# A helical minibinder for a Paludibacter phosphodiester glycosidase domain

The target, a phosphodiester glycosidase domain-containing protein from Paludibacter (possibly just one domain of it): MLRLTTIFLLCIFGFHFSTAQELKPDFRLPSIGKWLEKRDGAPANWLGKKFQHKELREPINVVIIDPFAKSKEEAINKLMAECKKHGYKDKIGHSSGYCAELDSTRLSQLPGEHKRALANKGFIRTNNHGRILGPEFFDGKYIFVGAFSREAFQLFTKAHHAYRSFLIARNDFCQKLSKGETYKIVGQYNLGNNINTNDVTTGDHDGRAILLFANR

The starting binder, 70 residues long: SEAFARLAHRSIVDRLYQYEFITKQQYEDLMRIGREGTPRESFAALRRVAAANGPDAAKVLEILIDYAFQ

Folding the sequences together gives this model.
Amino acid sequence: MLRLTTIFLLCIFGFHFSTAQELKPDFRLPSIGKWLEKRDGAPANWLGKKFQHKELREPINVVIIDPFAKSKEEAINKLMAECKKHGYKDKIGHSSGYCAELDSTRLSQLPGEHKRALANKGFIRTNNHGRILGPEFFDGKYIFVGAFSREAFQLFTKAHHAYRSFLIARNDFCQKLSKGETYKIVGQYNLGNNINTNDVTTGDHDGRAILLFANR
Amino acid sequence: SEAFARLAHRSIVDRLYQYEFITKQQYEDLMRIGREGTPRESFAALRRVAAANGPDAAKVLEILIDYAFQ
């Protein structure tokens, strides 16, 4: 009796804790590139610093869809305002110049200038930070992609920053953004962009982007 | 100590270059000054270069100095 009740409650909490849902059948996305890219188009690799003796490759882990904005500028301004409102602000101290791919289109960081990163804390603290790239117009909607990661600052090491997590930062950003009225988590998108070979790793990344949808 | 001040200078210059707050030429000049000058001279040069590159570079520099010497 108690064991069945405990298992049932854990299953319910486990099910609610897993917020991801399948995409609706009539929903269409363009081909989404797997990787955050350096200025030259090569996959971003934590500025060449290793993790567990492997190349750390930085995955796209967020996709944001806006079918309501009437212009690229409206879509950008709405998104940036909501990010700021929920504690992800444009902060100095991070690297810049990153890109991503959407179909055959190369996306730049928002708003296409040399912004550094959206972060929940200052760069000298352990922080979640990320870059949002785009938008591109596809099938009646503006699409952004994002790459979020958690790091610890380490001035006196060669890395100057230590990788901590992709999942923690992705989940925190998306959950905070979804607490407002403008964006909601609608599911996950399988990019298959998790790697763990002898030479390359995506750390704790699970191969999925969280899909956020604008309500207005 | 002087040894720590030299370590902090090298570390800050390397971070500024890695994150593209200074140019490759500025990096090389500042590293040379760090090897050849006193710590006082080295940080004076670093502040001049960061200020010349704009207010964000200057702000990041002062945050890094405060962090290093707390």

The target site combined a hydrophobic patch (F123, I124, F153, L155 and F156) with nearby I92 and a more polar region around G93, H94, S95, H160 and H161, flanked by L47. The binder met it with helix 1, the following loop and helix 4. All structures and effects on binding described here were computed, and none has been tested experimentally. Each round made substitutions in the best binder design so far.

## Helices 1 and 4 along the hydrophobic patch

In round 1, S11→L was a large predicted loss for binding. The small helix 1 serine had rested against the target's L155 and F156, and with leucine the complex could not be modeled reliably. A hydrophobic neighborhood might seem to suit leucine, but its branched shape may have fitted this spot poorly.

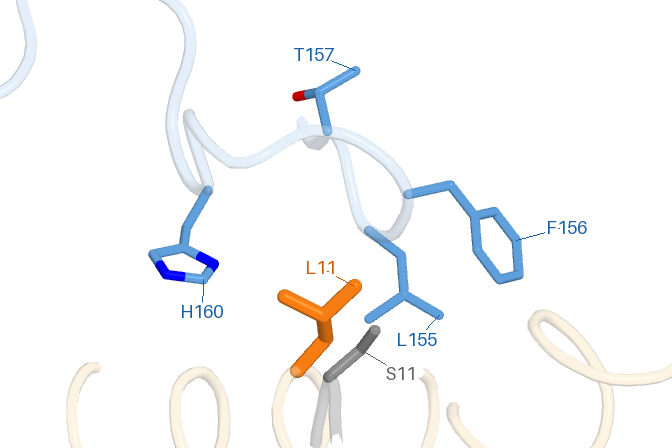
S11→L beside target L155, F156, T157 and H160, with the old side chain gray, the new one orange and target residues blue. Each close-up shows one of several predicted models, with close polar atoms joined by dashes; the description keeps to bonds found in a majority of the models.

In round 2, A8→W/I63→F severely compromised predicted affinity, leaving no dependable pose. A8 in helix 1 had only grazed target F156, while I63 in helix 4 had packed against target F123 and I124. Either larger ring could have crowded the interface.

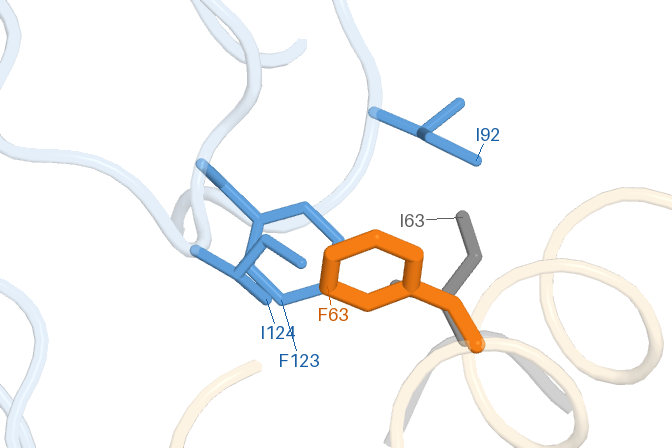
I63→F laid onto the earlier design's pose, with target I92, F123 and I124.

In round 3, the Q18→L/Q26→D variant won on predicted affinity against the starting design and was carried forward. Like the glutamine before it, L18 in helix 1 lay against target L47, but it offered a fully nonpolar partner. Position 26 in helix 2 made no lasting target contact either way. Leucine therefore seemed the likelier contributor, although it was not tested alone. The gain came despite losing the binder's R15 hydrogen bond to the target's H160 backbone and Y19's packing against target H161.

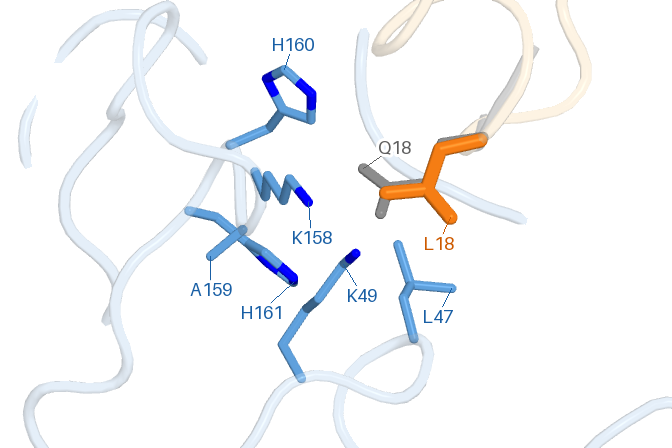
Q18→L with target L47, K49, K158, A159, H160 and H161.

In round 4, I12→P was a major setback for predicted binding, and no reliable pose emerged. Isoleucine had packed against target L155. Proline lacks the backbone NH that a helix needs for hydrogen bonding, so it probably distorted helix 1.

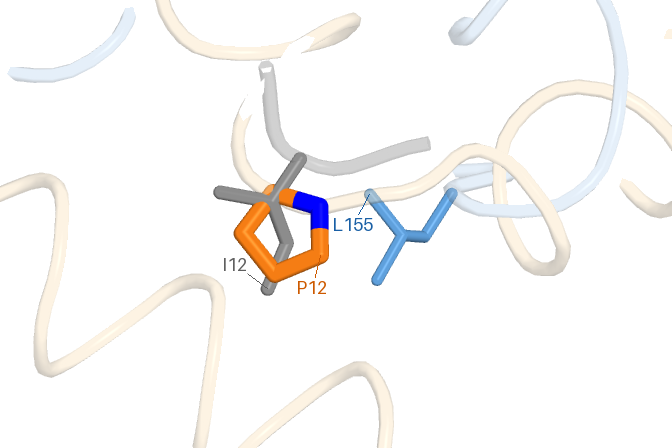
I12→P laid onto the earlier design's pose, next to target L155.

In round 5, D56→S/Y67→K sharply reduced predicted affinity and left the binder's placement uncertain. In helix 4, D56 had touched target I92 and H114, and Y67 had covered target I124, F153 and L155. Replacing that ring with a charged chain was a plausible cause, though the serine may have contributed.

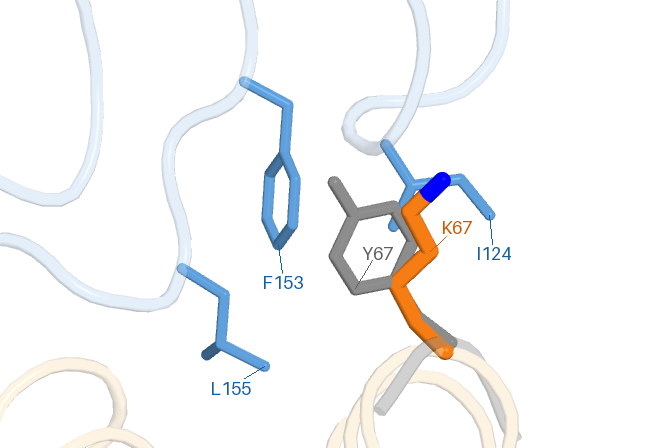
Y67→K with target I124, F153 and L155.

In round 6, the R15→E/L64→R variant fell far behind the best design so far on predicted affinity, with no trustworthy pose. R15 in helix 1 had hydrogen-bonded to the target's G93 backbone while lying against F123, F153 and H160. L64 in helix 4 shared target F123 and F153. Glutamate cannot donate that hydrogen bond, and arginine at 64 brought charge to an aromatic surface, so either could have been responsible.

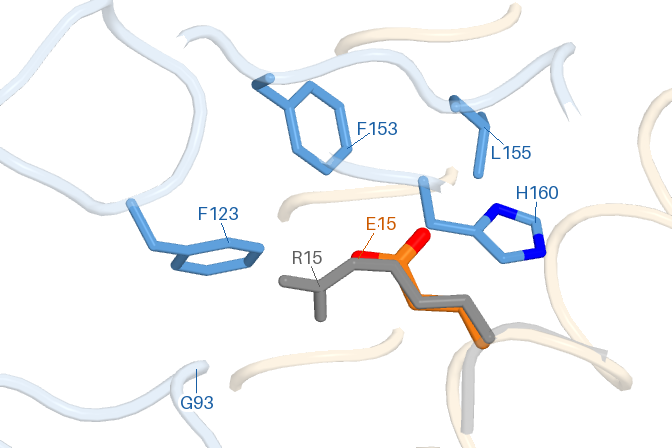
R15→E laid onto the earlier design's pose, with target G93, F123, F153, L155 and H160.

In round 7, F4→D was a large loss for predicted binding. The ring near the start of helix 1 had packed against target F156, and without it no convincing complex formed in the model. A short, charged aspartate was presumably a poor cover for that aromatic side chain.

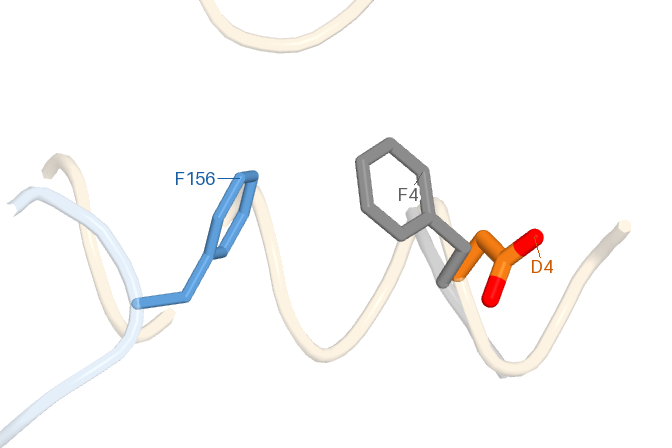
F4→D beside target F156.

## The end of helix 1, the loop and the neighboring core

In round 8, Y19→F boosted predicted affinity and was kept. Tyrosine, at the end of helix 1, had hydrogen-bonded to target H161. Phenylalanine packed against that histidine instead, while retaining contact with target L47, H94 and S95 and the backbone hydrogen bond to target R116. The binder's L18 also reached target K49. Burying a hydroxyl costs its interactions with water, and this hydrogen bond may not have repaid that cost.

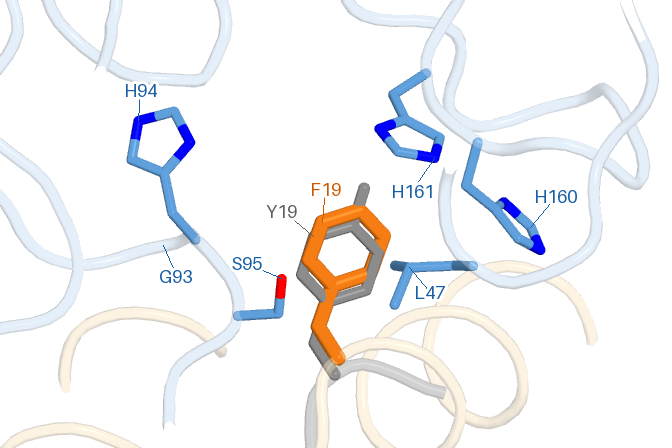
Y19→F with target L47, G93, H94, S95, H160 and H161.

In round 9, the L64→M variant lost on predicted affinity to the best design so far. Methionine still met target F123 and F153, but the contacts of helix 1 changed. Binder R15 traded its hydrogen bond to the target's G93 backbone for bonds to the Q154 and L155 backbone. Binder A8 gained target F156, whereas I12 left target L155 and D14 lost its hydrogen bond to target H160. Leucine's shape may have held the neighboring helix in a better position.

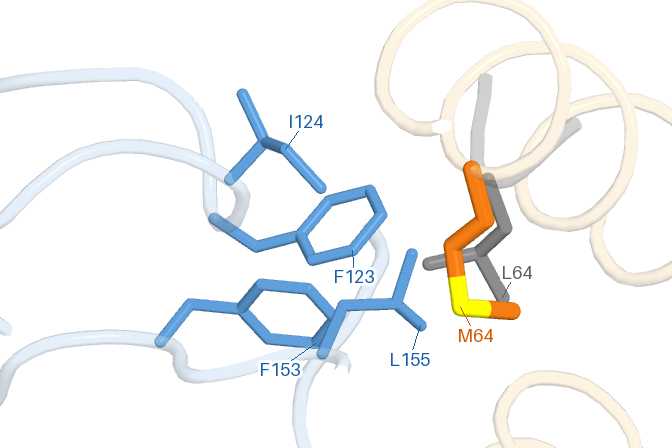
L64→M with target F123, I124, F153 and L155.

In round 10, F19→A/Y67→E was predicted to be highly damaging to binding, and the pose became unreliable. The pair removed both the ring beside target L47, H94, S95 and H161 and the ring over target I124, F153 and L155. Lost packing and a new charge near the hydrophobic patch could each have mattered.

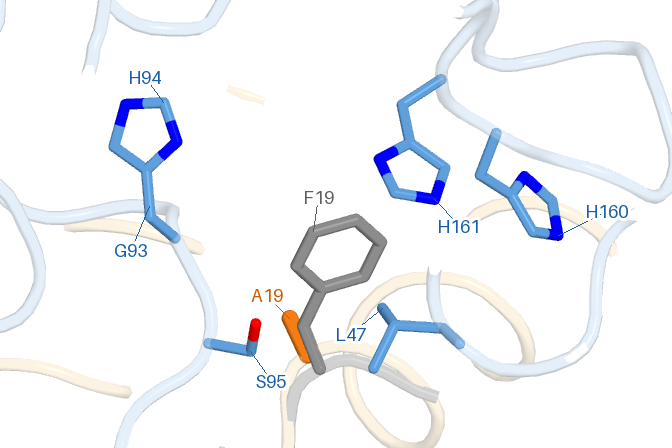
F19→A laid onto the earlier design's pose, with target L47, G93, H94, S95, H160 and H161.

In round 11, S11→A/F21→H raised predicted affinity, and both substitutions were carried forward. A11 kept serine's contacts with target L155 and F156 using a small, nonpolar, helix-favoring side chain. In the loop, H21 stayed against target G93 but touched K115 in place of R116. Binder D56 left target H114 and formed a salt bridge with R116, which lost its hydrogen bond to the binder's F19 backbone. Binder A8 also settled against target F156. Neither substitution could be credited alone.

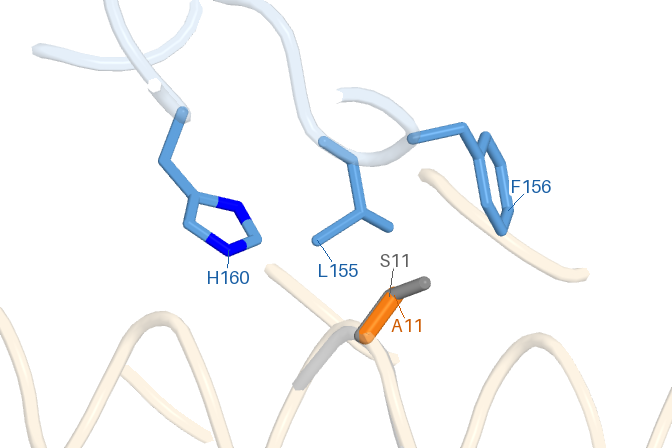
S11→A with target L155, F156 and H160.

## The aromatic center and its flanks

In round 12, the R15→G/Y67→V variant trailed the best design so far by a wide margin in predicted affinity. Glycine lost arginine's hydrogen bond to target G93 and its packing on F123 and F153, scarcely reaching H160. Valine kept target I124 and L155 but also missed F153. Binder F19 moved from target H94 and S95 toward H160, and binder H21 left target G93. The shorter residues apparently left the center of the site underfilled.

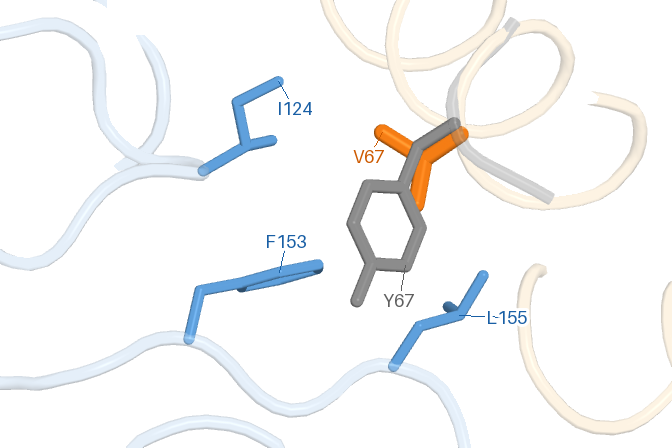
Y67→V with target I124, F153 and L155.

In round 13, R15→K was a predicted loss for binding. Lysine preserved the charge, the hydrogen bond to target G93 and contact with F123 and H160, and its backbone even hydrogen-bonded to H160. However, it no longer packed against target F153, and binder L18 lost target H160. This single substitution suggested that arginine's broad, flat guanidinium group supplied packing that charge alone could not replace.

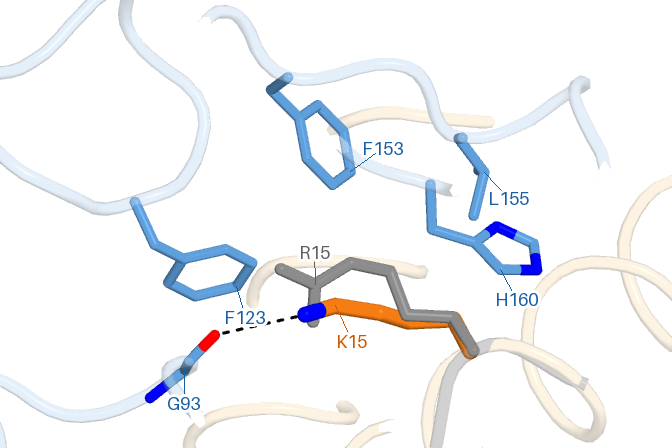
R15→K with target G93, F123, F153, L155 and H160.

In round 14, D56→F/Y67→F greatly weakened predicted affinity. F56 packed against target I92, E113 and H114, removing an unfavorable approach to E113's like charge but also the salt bridge to R116. F67 retained target F153 and L155 but lost I124, and binder A8 lost target F156. The added packing at 56 apparently failed to offset these losses.

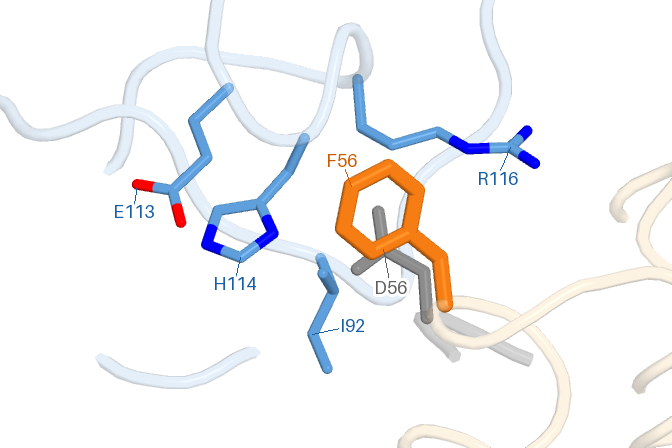
D56→F with target I92, E113, H114 and R116.

In round 15, the A11→H/F19→A variant lost to the best design so far on predicted affinity. H11 kept target L155 and F156, added T157 and H160, and hydrogen-bonded to the L155 backbone, so position 11 could accommodate some larger side chains. A19 regained the backbone hydrogen bond to target R116 but, of the ring's packing partners, kept only H94. Binder E20 gained contacts with target S95, S96 and R116, while L18 lost target L47 and K49 and R15 lost target F123. Removing the ring probably outweighed the new contacts, although histidine may have shared the blame.

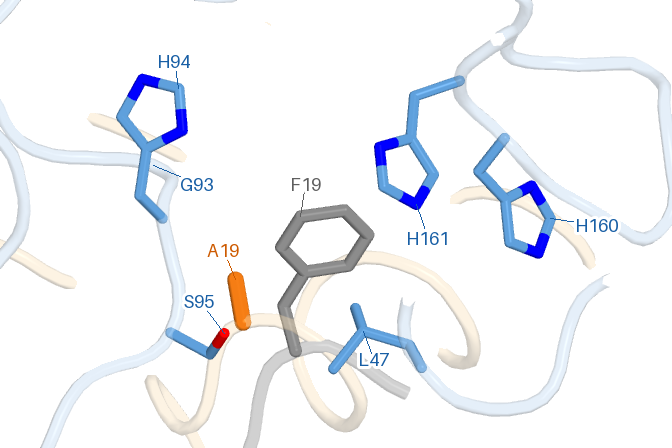
F19→A with target L47, G93, H94, S95, H160 and H161.

In round 16, L7→V/I12→S was roughly neutral for predicted binding and was not retained. V7 still packed against target F156, whereas S12 only brushed target L155. Full side-chain contact at 12 thus seemed dispensable, supporting the inference that proline had harmed the helix itself.

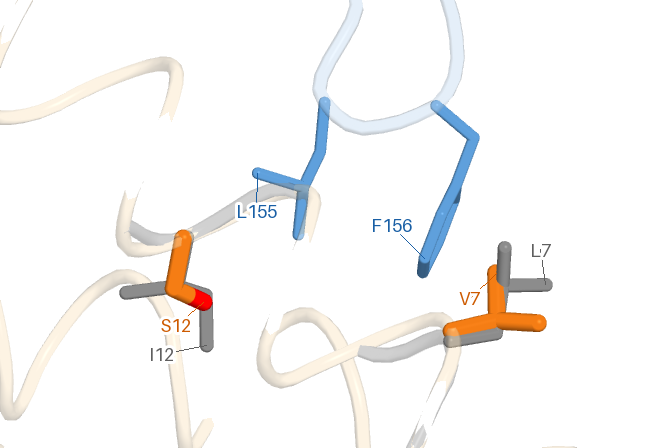
L7→V/I12→S with target L155 and F156.

In round 17, D56→Y/Y67→A heavily compromised predicted affinity. Y56 touched target I92 and H114 but could not maintain the R116 salt bridge. A67 reached only target I124, giving up F153 and L155. Binder R15 also lost target F153, and L18 lost target H160. Uncovering the hydrophobic patch was a likely cost, though inseparable from the change at 56.

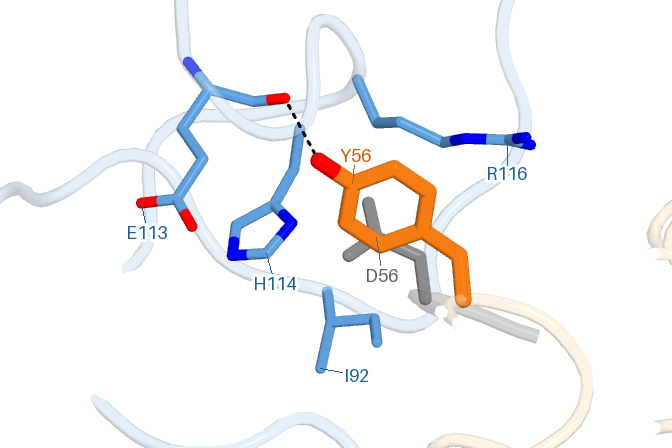
D56→Y with target I92, E113, H114 and R116.

## What the target wants from a binder

The best design overall came from round 11 and carried S11→A/Q18→L/Y19→F/F21→H/Q26→D. It had a confidently modeled interface and far better predicted binding than the start.

Its sequence: SEAFARLAHRAIVDRLYLFEHITKQDYEDLMRIGREGTPRESFAALRRVAAANGPDAAKVLEILIDYAFQ

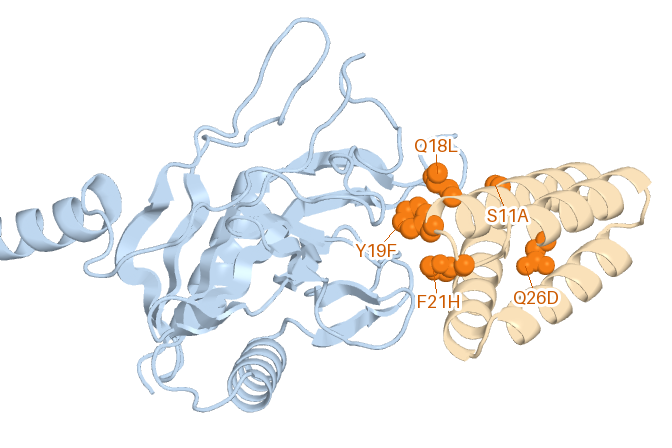
The final complex, with the target pale blue, the binder pale orange and side chains that differ from the start as orange spheres.

The predictions favored close coverage of the target's hydrophobic patch. Single substitutions supported phenylalanine over aspartate at binder position 4, against target F156, and leucine over methionine at 64, against target F123 and F153. They also favored arginine at 15, which both packed on those rings and bonded to the target's G93 backbone, and phenylalanine over tyrosine at 19, beside target H94 and H161.

Paired substitutions gave less certain support for a small residue at binder position 11, leucine at 18, histidine at 21, isoleucine at 63 and aspartate at 56, near target R116. Every variant lacking the binder's Y67 fared far worse in the models, but each carried a second substitution. Positions 7 and 12 tolerated smaller side chains.

The predictions argued against new charges on the hydrophobic patch, proline within helix 1, leucine at 11 and shrinking the binder's side chains at 15, 19 and 67.